The target is a RidA family protein from Actinomycetota.

Target sequence: MTTRQTVEAAGEWGPKVGYSRAVRVGQHVHVAGTTSPGEGLEAQTRGALAIALGALAELGGTPEDVVRTRLYLTDVTQWEAAARAHGEIFGEIRPATTLLEVSKLIDADLLVELEVEAILP

Starting minibinder sequence: GRRRRRRIRAPLGEGMDKEQIREVLRQLLALLEKLIESGKYSDREKAAIRAAAAAFKSLLENEGFDAEDLRAEIKSLAKFLYRAAGIEIEFEQ

Folding the sequences together gives this model.
């Protein structure tokens, strides 16, 4: 029997949409797409990483446990700003990373959304 | 042995209203900025502190969060800071 632990999404949309902020099954943690408002892509990426890693921490993980990140940008030509924020945390950890462009995020002021996956010891 | 730990105390009680919690958030943000300047943290630990600070700033700018959402996010970010930088924030009623 593998237990399933979750971190609840903020507000009322978790139950209405049917999603969790993060899910842990055994050693595996999946953090849902995370955003953060902020002045520019670098700040938004920094904030989103902290929020996602907060959800991971609630389930017992640390940044060292992260094996996968995905960054979805509205303008991939600005990728270096997201990469700087990502590299500040993950420069030595070096998870498998995808960075790509999407046409839109749910709010027009958002420049990045990111996902985090971890495998806990 | 030594029993030292890095601990910060902050009020975050169930009876606090949104503006009281936002003031705690401003104080935590100011403290995090001072910790970056302190010389006590590695580059990776400072990166975690900067990331948490960016998240705290975004919470202050988000007028849509109620008190419950703010408390939950502050506690989550505190766990991140503990895991990534060894900073323990002890919340008091």
């Amino acid at each position: 029997m593998t237990t399933r632990q979750t971190v609840e999404a903020a507000g009322e949309w978790g139950p209405k949409v049917g999603y969790s902020r993060a899910v842990r099954v055994g050693q595996h943690v999946h953090v849902a797409g995370t955003t953060s408002p902020g002045e520019g892509l670098e700040a938004q990426t920094r904030g989103a990483l902290a929020i996602a890693l907060g959800a991971l921490a609630e389930l017992g993980g640390t940044p060292e446990d992260v094996v996968r990140t995905r960054l979805y940008l509205t303008d991939v030509t600005q990728w270096e700003a997201a990469a700087r924020a990502h590299g500040e945390i993950f420069g030595e950890i070096r998870p498998a990373t995808t960075l790509l462009e999407v046409s839109k995020l749910i709010d027009a002021d958002l420049l990045v959304e990111l996902e985090v996956e971890a495998i806990l010891p | 042995g030594r029993r030292r730990r890095r601990r910060i105390r902050a009020p975050l009680g169930e009876g606090m209203d949104k503006e009281q919690i936002r003031e705690v958030l401003r104080q935590l943000l100011a403290l995090l900025e001072k910790l970056i300047e302190s010389g006590k943290y590695s580059d990776r630990e400072k990166a975690a502190i900067r990331a948490a600070a960016a998240a705290f700033k975004s919470l202050l700018e988000n007028e849509g969060f109620d008190a419950e959402d703010l408390r939950a996010e502050i506690k989550s970010l505190a766990k991140f800071l503990y895991r990534a930088a060894g900073i323990e924030i002890e919340f008091e009623q």

All structures and binding effects here are computational predictions, and none comes from an experiment.

Q: Is Asp43Lys/Arg44Met, made in the second helix of the starting binder, predicted to reduce binding to the target?

A: Yes, predicted binding falls sharply, and the binder sits differently. Its Arg44 originally forms a salt bridge with the target's Glu64, which neutral methionine cannot do. Met44 instead lies against the target's Val7, Arg21, Ile51, Gly54 and Ala55, with a backbone hydrogen bond to Glu58. Binder position 43, previously without a steady partner, meets the target's Gly54. These contacts belong to a poorer arrangement, so the starting design remains the running best.

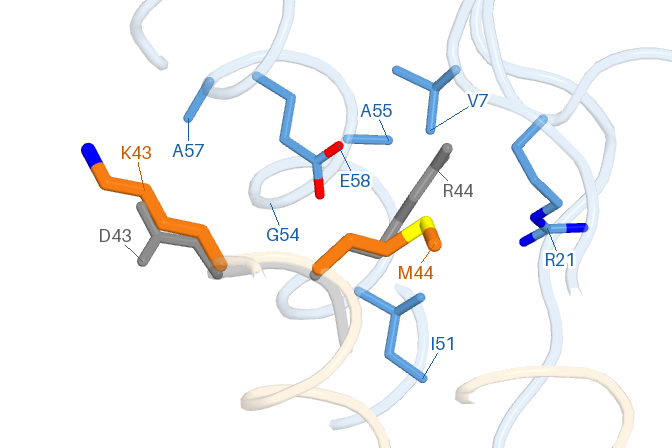
Asp43Lys/Arg44Met near target Val7, Arg21, Ile51 and Glu58, with the old binder overlaid on the new pose, old side chains gray, new ones orange and target residues blue. The close-ups each come from a single predicted structure, whose polar contacts are dashed; the description keeps to bonds found in a majority of the models.

Q: Would Ala51Ser/Phe80Leu leave the binder's predicted binding any different from that of the running best?

A: Yes, it comes out much weaker. Binder Ala51 rests on the target's Arg46 and Ala50, whereas serine hydrogen-bonds to the Arg46 backbone and touches Ile89. In the binder's third helix, Leu80 keeps phenylalanine's contacts with target Ala50 and Leu53 and adds Pro63. Elsewhere, binder Arg83 gains a backbone partner, but Arg50 loses its salt bridge to target Glu88 and two packing contacts disappear. Those losses may outweigh the new hydrogen bonds.

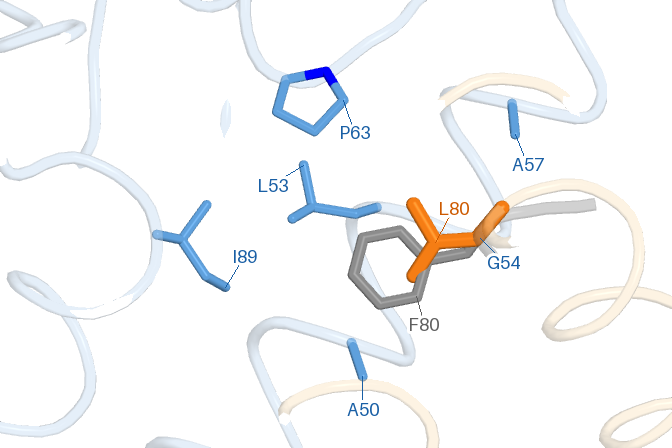
Phe80Leu beside target Ala50, Leu53 and Pro63.

Q: Does Ala47Met/Ser76Tyr do anything to predicted binding?

A: Yes, it greatly weakens it, and the variant has no reliable modelled position on the target. In the running best, binder Ala47 sits against target Glu88, while Ser76 hydrogen-bonds to the target's Glu58 and the backbone of Gly54. Both replacements are far bulkier, so either could crowd a close fit.

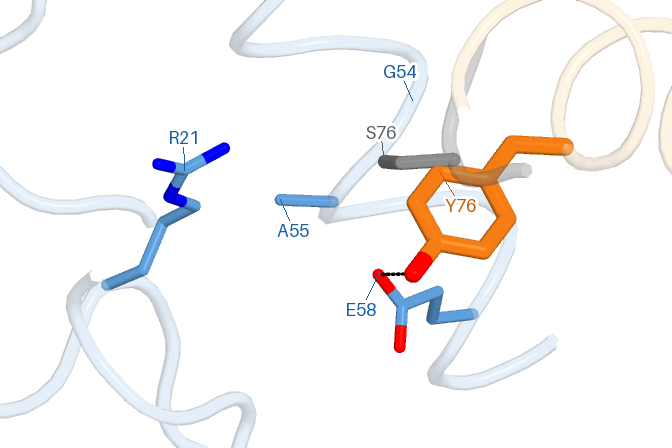
Ser76Tyr beside target Gly54, Ala55 and Glu58.

Q: Is Ala54Asn/Ser58Tyr expected to reduce binding?

A: Yes, a large drop is predicted. Asn54 keeps alanine's contact with target Arg46 and adds a hydrogen bond to the backbone of Ala43. Tyr58 still touches the target's Pro37 and reaches Ile51, but gives up serine's hydrogen bond to Ser36. Binder Asp69 also loses its bond to the backbone of target Gly11. The larger side chains seem to gain packing at the expense of well-placed polar links.

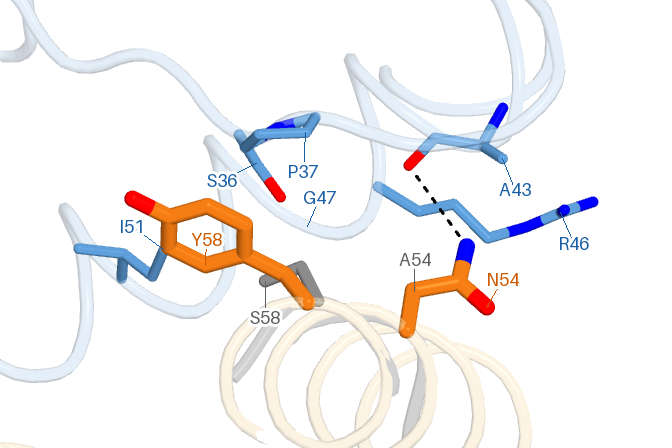
Ala54Asn/Ser58Tyr among target Ser36, Pro37, Ala43, Arg46 and Ile51.

Q: Would Gly64Lys/Lys79Ala be expected to bind any differently from the running best?

A: No, predicted binding is essentially unchanged. Binder position 64 lies in a loop and has no steady target contact as either residue. Lys79 lies along the target's Glu58, whereas alanine only grazes Ala57. That lysine contact appears dispensable in this setting, but with nothing gained the starting design stays.

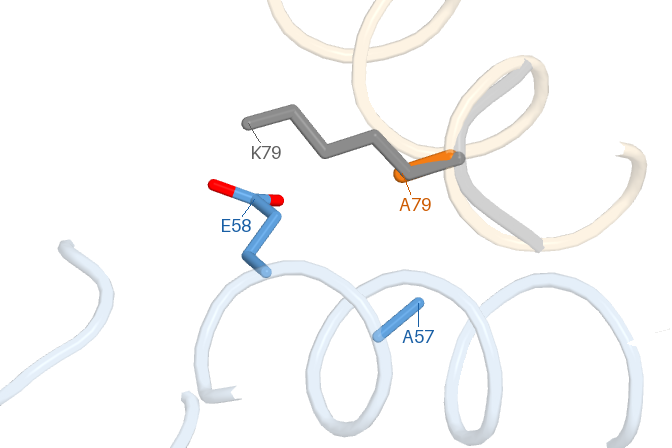
Lys79Ala beside target Ala57 and Glu58.

Q: In the predictions, does Ala55Ile/Ser76Lys affect binding at all?

A: Yes, modelled binding is far weaker, with no dependable placement. Binder Ala55 nestles against the target's Gly47 and Ile51, where a branched side chain may not fit. Lys76 could in principle pair with target Glu58, but it is poorly shaped to copy serine's short hydrogen bond to the Gly54 backbone.

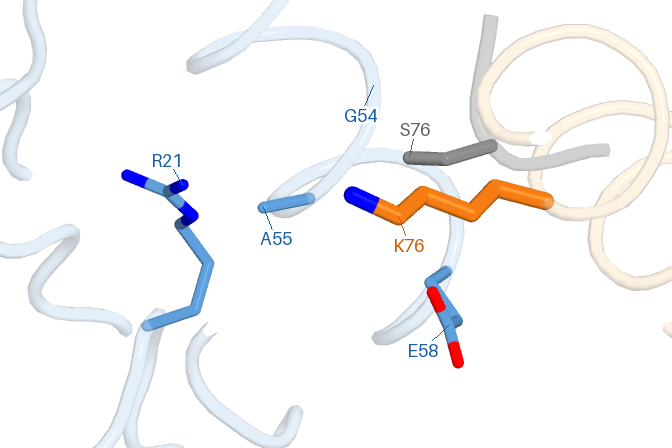
Ser76Lys beside target Arg21, Gly54 and Glu58.

Q: Does Ala54Asp/Phe80Asp reduce predicted binding?

A: Yes, severely, and no convincing complex emerges. Binder Ala54 touches target Arg46, which might seem to invite an acid. Phe80, however, covers the target's nonpolar Ala50 and Leu53. Aspartate there would remove hydrophobic packing and could bury a charge, a plausible cost, though the two substitutions are not separated.

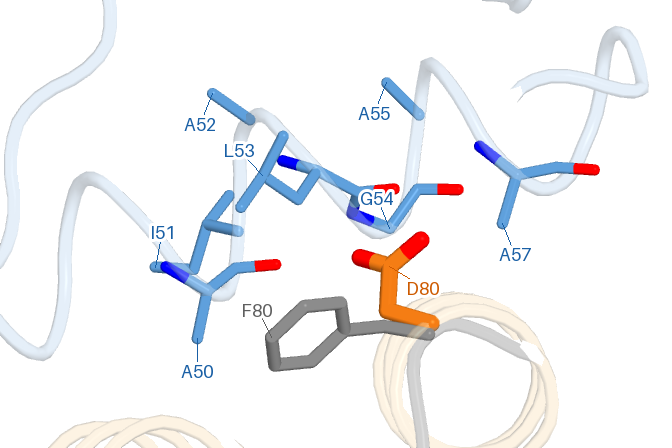
Phe80Asp near target Ala50 and Leu53, overlaid on the earlier design's pose.

Q: Would Asp43Lys/Ala48Ile change predicted binding relative to the running best?

A: Yes, the variant is predicted to bind more strongly. Binder Ala48 has no steady partner, but the larger isoleucine reaches target Ile89, pairing two hydrophobic side chains. Position 43 has no steady contact before or after. Binder Arg83 gains a hydrogen bond to the backbone of target Gly61, while Leu77 loses touch with target Ile51. The added packing may help, although the gain belongs to the pair. Both substitutions are carried forward in the new running best.

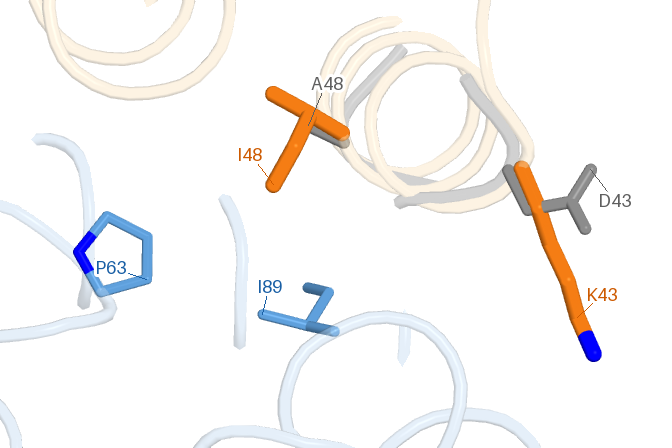
Asp43Lys/Ala48Ile with target Pro63 and Ile89.

Q: Does Arg50Gln/Ala84Trp do anything to modelled binding?

A: Yes, it weakens the predicted interaction greatly and leaves the binder's position uncertain. Binder Arg50 lies against the target's like-charged Arg46 but forms a salt bridge with Glu88. Glutamine would remove the attraction along with any repulsion. Tryptophan may also be too large for the spot where binder Ala84 meets target Pro63.

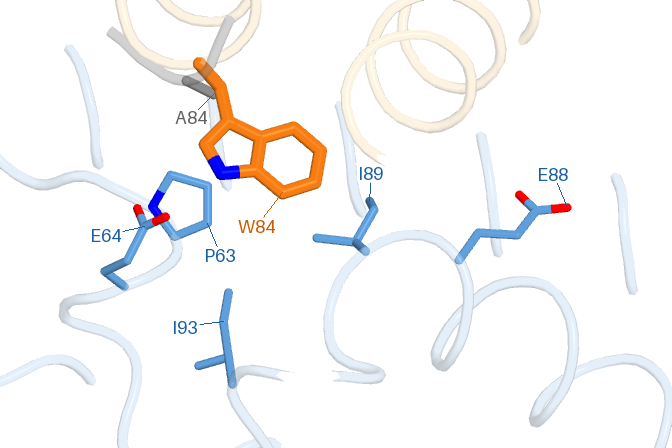
Ala84Trp near target Pro63, Glu64 and Ile89.

Q: Is Ala47Lys/Ser76Ile predicted to reduce binding?

A: Yes, a steep loss is predicted, with no trustworthy docking. Lysine might look like a partner for target Glu88, which binder Ala47 touches, but it needs much more room. Ile76 adds bulk and lacks the hydroxyl that lets serine bond to the target's Gly54 and Glu58.

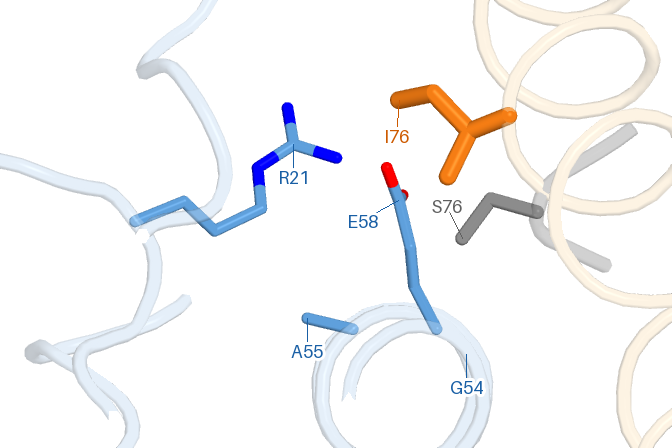
Ser76Ile beside target Gly54, Ala55 and Glu58.

Q: Would Arg44His/Ser76Glu be expected to bind differently from the running best?

A: Yes, far more weakly by prediction, and without a settled pose. Histidine is shorter than arginine and mostly uncharged, so it is unlikely to keep the salt bridge to target Glu64. Glu76 would put a negative charge beside the target's Glu58, where serine offers a hydrogen bond. The result cannot be assigned to either substitution alone.

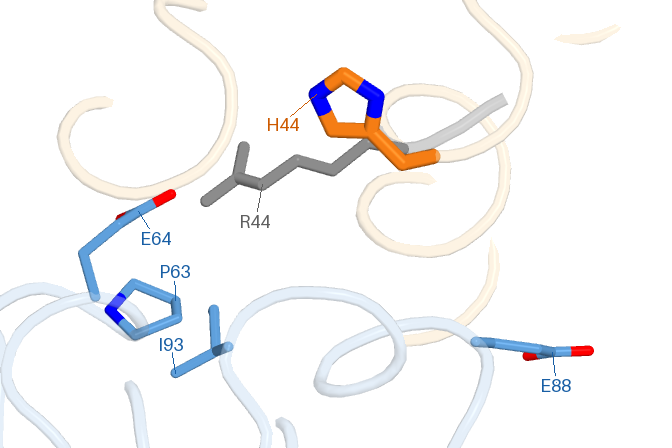
Arg44His near target Pro63, Glu64 and Ile93, overlaid on the earlier design's pose.

Q: Does Arg50Trp/Arg83Gln have any effect on predicted binding?

A: Yes, it weakens it considerably. Trp50 still lies against the target's Arg46 and Glu88 but cannot form a salt bridge. Binder Arg83 stretches past target Ala57 to hydrogen-bond with the backbones of Gly60 and Gly61, whereas the shorter glutamine keeps only the Ala57 contact. A new contact between binder Asp69 and target Ala10 apparently does little to replace these polar links.

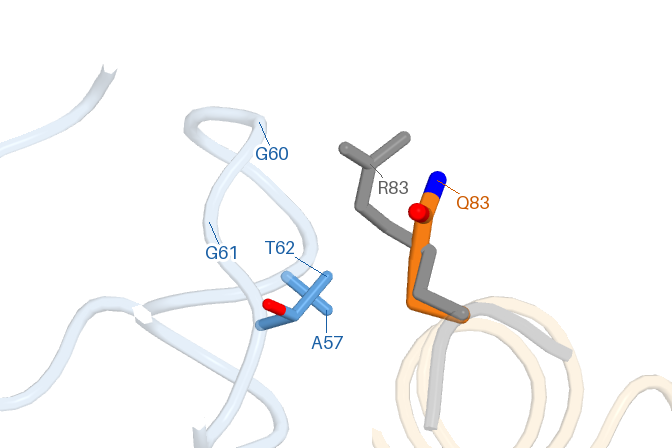
Arg83Gln beside target Ala57, Gly60 and Gly61.

Q: Is Ala51Lys/Ser76Met expected to reduce binding?

A: Yes, the predicted drop is large, and the model finds no clear way to seat the binder. Its Ala51 lightly brushes target Arg46, Gly47, Ala50 and Ile89, so lysine would bring length and positive charge into a mostly nonpolar spot beside an arginine. Met76 is flexible but cannot stand in for serine's hydroxyl at target Gly54 and Glu58.

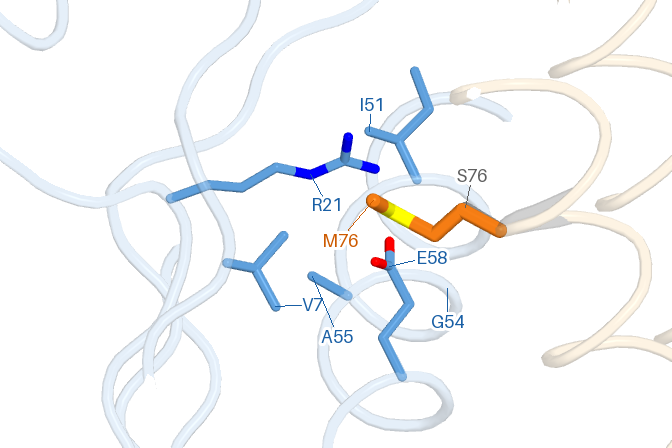
Ser76Met near target Gly54, Ala55 and Glu58, overlaid on the earlier design's pose.

Q: Would Asp69Trp/Glu73Lys alter predicted binding compared with the running best?

A: Yes, it becomes much weaker, with no reliable binding geometry. Binder Glu73 forms a salt bridge with target Arg21, and lysine would turn that attraction into likely repulsion. Asp69 only skims the target's Gly11 in the running best, but a large tryptophan ring could be hard to fit beside that loop.

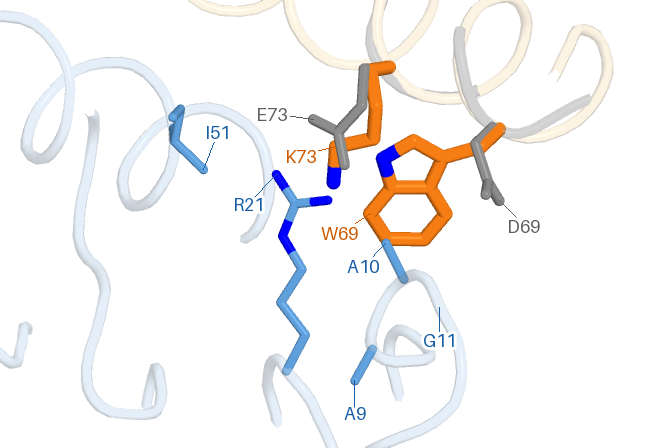
Asp69Trp/Glu73Lys near target Ala10, Gly11 and Arg21, overlaid on the earlier design's pose.

Q: Does Ile48Val/Lys79Ala do anything to binding in the model?

A: Yes, predicted binding weakens greatly and the binder shifts to another pose. Val48 touches target Thr62, whereas isoleucine meets Ile89. Ala79 loses lysine's contacts with the target's Ala57 and Glu58. Lys79Ala is tolerated in the earlier variant with Gly64Lys, and the starting design manages with alanine at 48, so these contacts do not readily explain so large a loss.

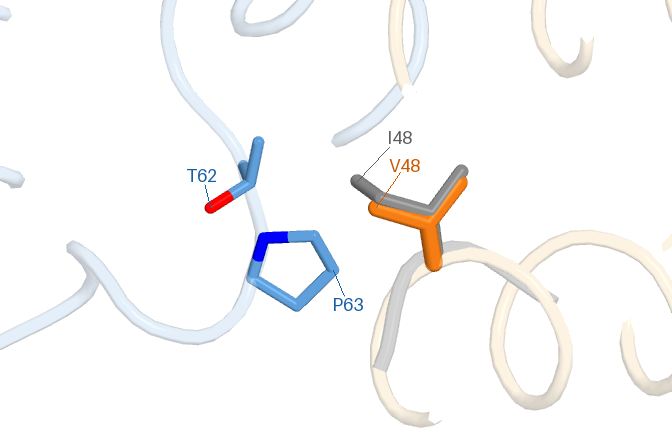
Ile48Val near target Thr62 and Pro63, with the old binder overlaid on the new pose.

Q: Does Ala47Ile/Arg83Gln reduce predicted binding?

A: Yes, by a wide margin. Ile47 loses alanine's contact with target Glu88 and only brushes Ile89, while Gln83 again lacks arginine's hydrogen bonds to the target's Gly60 and Gly61. The binder's Arg50 loses its salt bridge and Ile48 its packing, despite new contacts with target Ala50 and Pro63. Extra bulk at 47 may push this stretch of helix out of place.

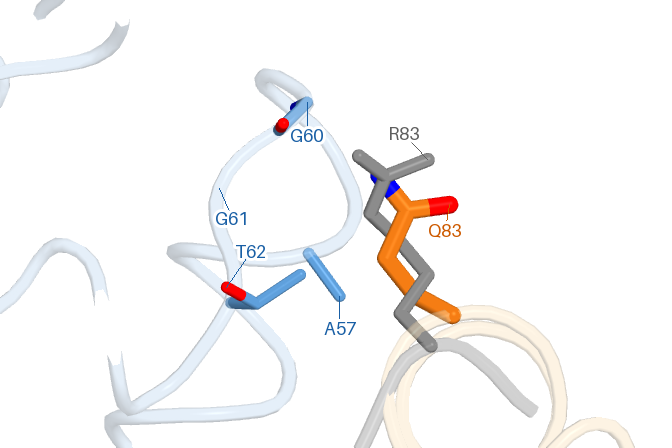
Arg83Gln with target Ala57, Gly60, Gly61 and Thr62.

Q: Would Arg44Met/Ala47Gly be predicted to bind any differently from the running best?

A: Yes, stronger binding is predicted. Met44 trades the salt bridge with target Glu64 for hydrophobic packing on Ile93. Gly47, lacking a side chain, only grazes the target's Glu88 and Ile89. Binder Ala51 settles onto target Ala50, while Ile48 loses its contact with target Ile89 and Ala55 its contact with target Ile51. Glycine may make room for a closer approach. Arg44Met also appears in the much poorer first variant, so its value seems to depend on its neighbors. Both substitutions join Lys43 and Ile48 in the new running best.

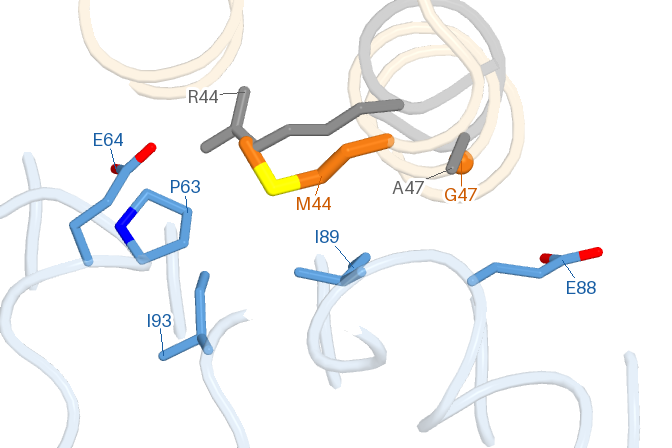
Arg44Met/Ala47Gly near target Glu64, Glu88, Ile89 and Ile93.

Q: Does Ala51Phe/Ser58Tyr make any difference to predicted binding?

A: Yes, it weakens it drastically, and no credible pose is found. Binder Ala51 fits against the target's Arg46 and Ala50, probably leaving little space for a ring. Tyr58 again replaces the serine that hydrogen-bonds to target Ser36 and rests on Pro37.

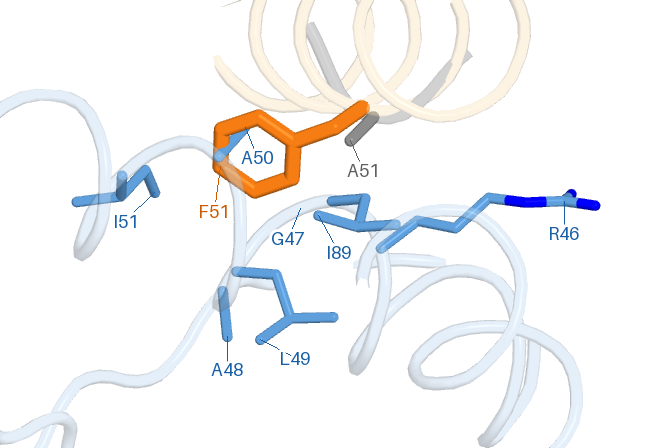
Ala51Phe near target Arg46, Ala50 and Ile89, overlaid on the earlier design's pose.

Q: Is Arg50Glu/Ser76Asp predicted to reduce binding?

A: Yes, predicted binding falls heavily, with the binder's placement unresolved. Glu50 might attract target Arg46, but it would face Glu88 with a like charge in place of a salt bridge. Asp76, though fairly small, would set another acid against target Glu58. Repulsion at either site could contribute.

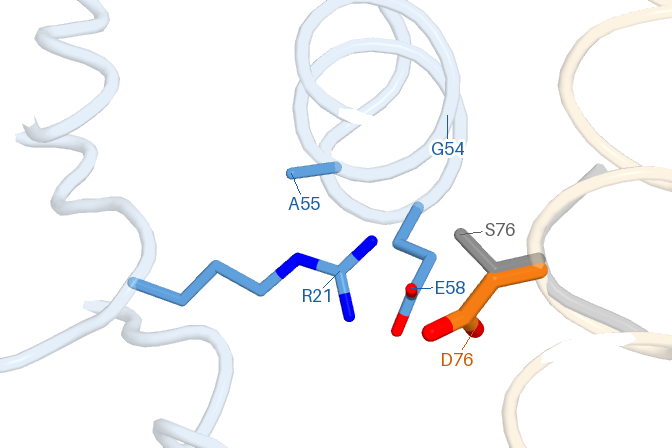
Ser76Asp beside target Arg21, Gly54 and Glu58.

The best design overall carries Asp43Lys/Arg44Met/Ala47Gly/Ala48Ile. It is predicted to bind far better than the starting design, and its interface is modelled with confidence.

Final sequence: GRRRRRRIRAPLGEGMDKEQIREVLRQLLALLEKLIESGKYSKMEKGIIRAAAAAFKSLLENEGFDAEDLRAEIKSLAKFLYRAAGIEIEFEQ

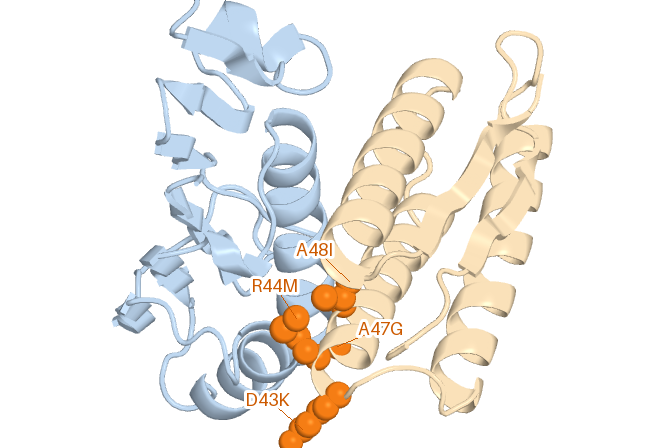
The whole final complex, with the target pale blue, the binder pale orange and side chains that differ from the start as orange spheres.

For this target, the predictions favor a binder whose second and third helices fit closely against the target helix spanning Arg46 to Glu58. The binder's nonpolar contacts come from Ala51 and Ala54 at target Arg46, Leu77 and Phe80 at Ala50, and Ala84 at Pro63, with Phe80 also covering Leu53. Methionine at 44 reaches target Ile93 and is favored together with glycine at 47. Lys43 and Ile48 arrive as a favorable pair but have no steady target contact in the final model.

The favored polar residues on the binder are Arg50 for target Glu88, Glu73 for Arg21, and Arg83 for the backbone of Gly60 and Gly61. Small hydroxyl side chains suit binder position 58, facing target Ser36, and position 76, facing Gly54 and Glu58. Every variant that replaces Ser76 loses a dependable pose, although each also carries a second substitution.

Since all substitutions come in pairs, the preferences at single positions are inferences. The predictions argue against enlarging binder positions 47, 51, 54, 55, 58, 76 and 84, putting an acid in place of Phe80, shortening Arg83, or removing or reversing the charges at 50 and 73.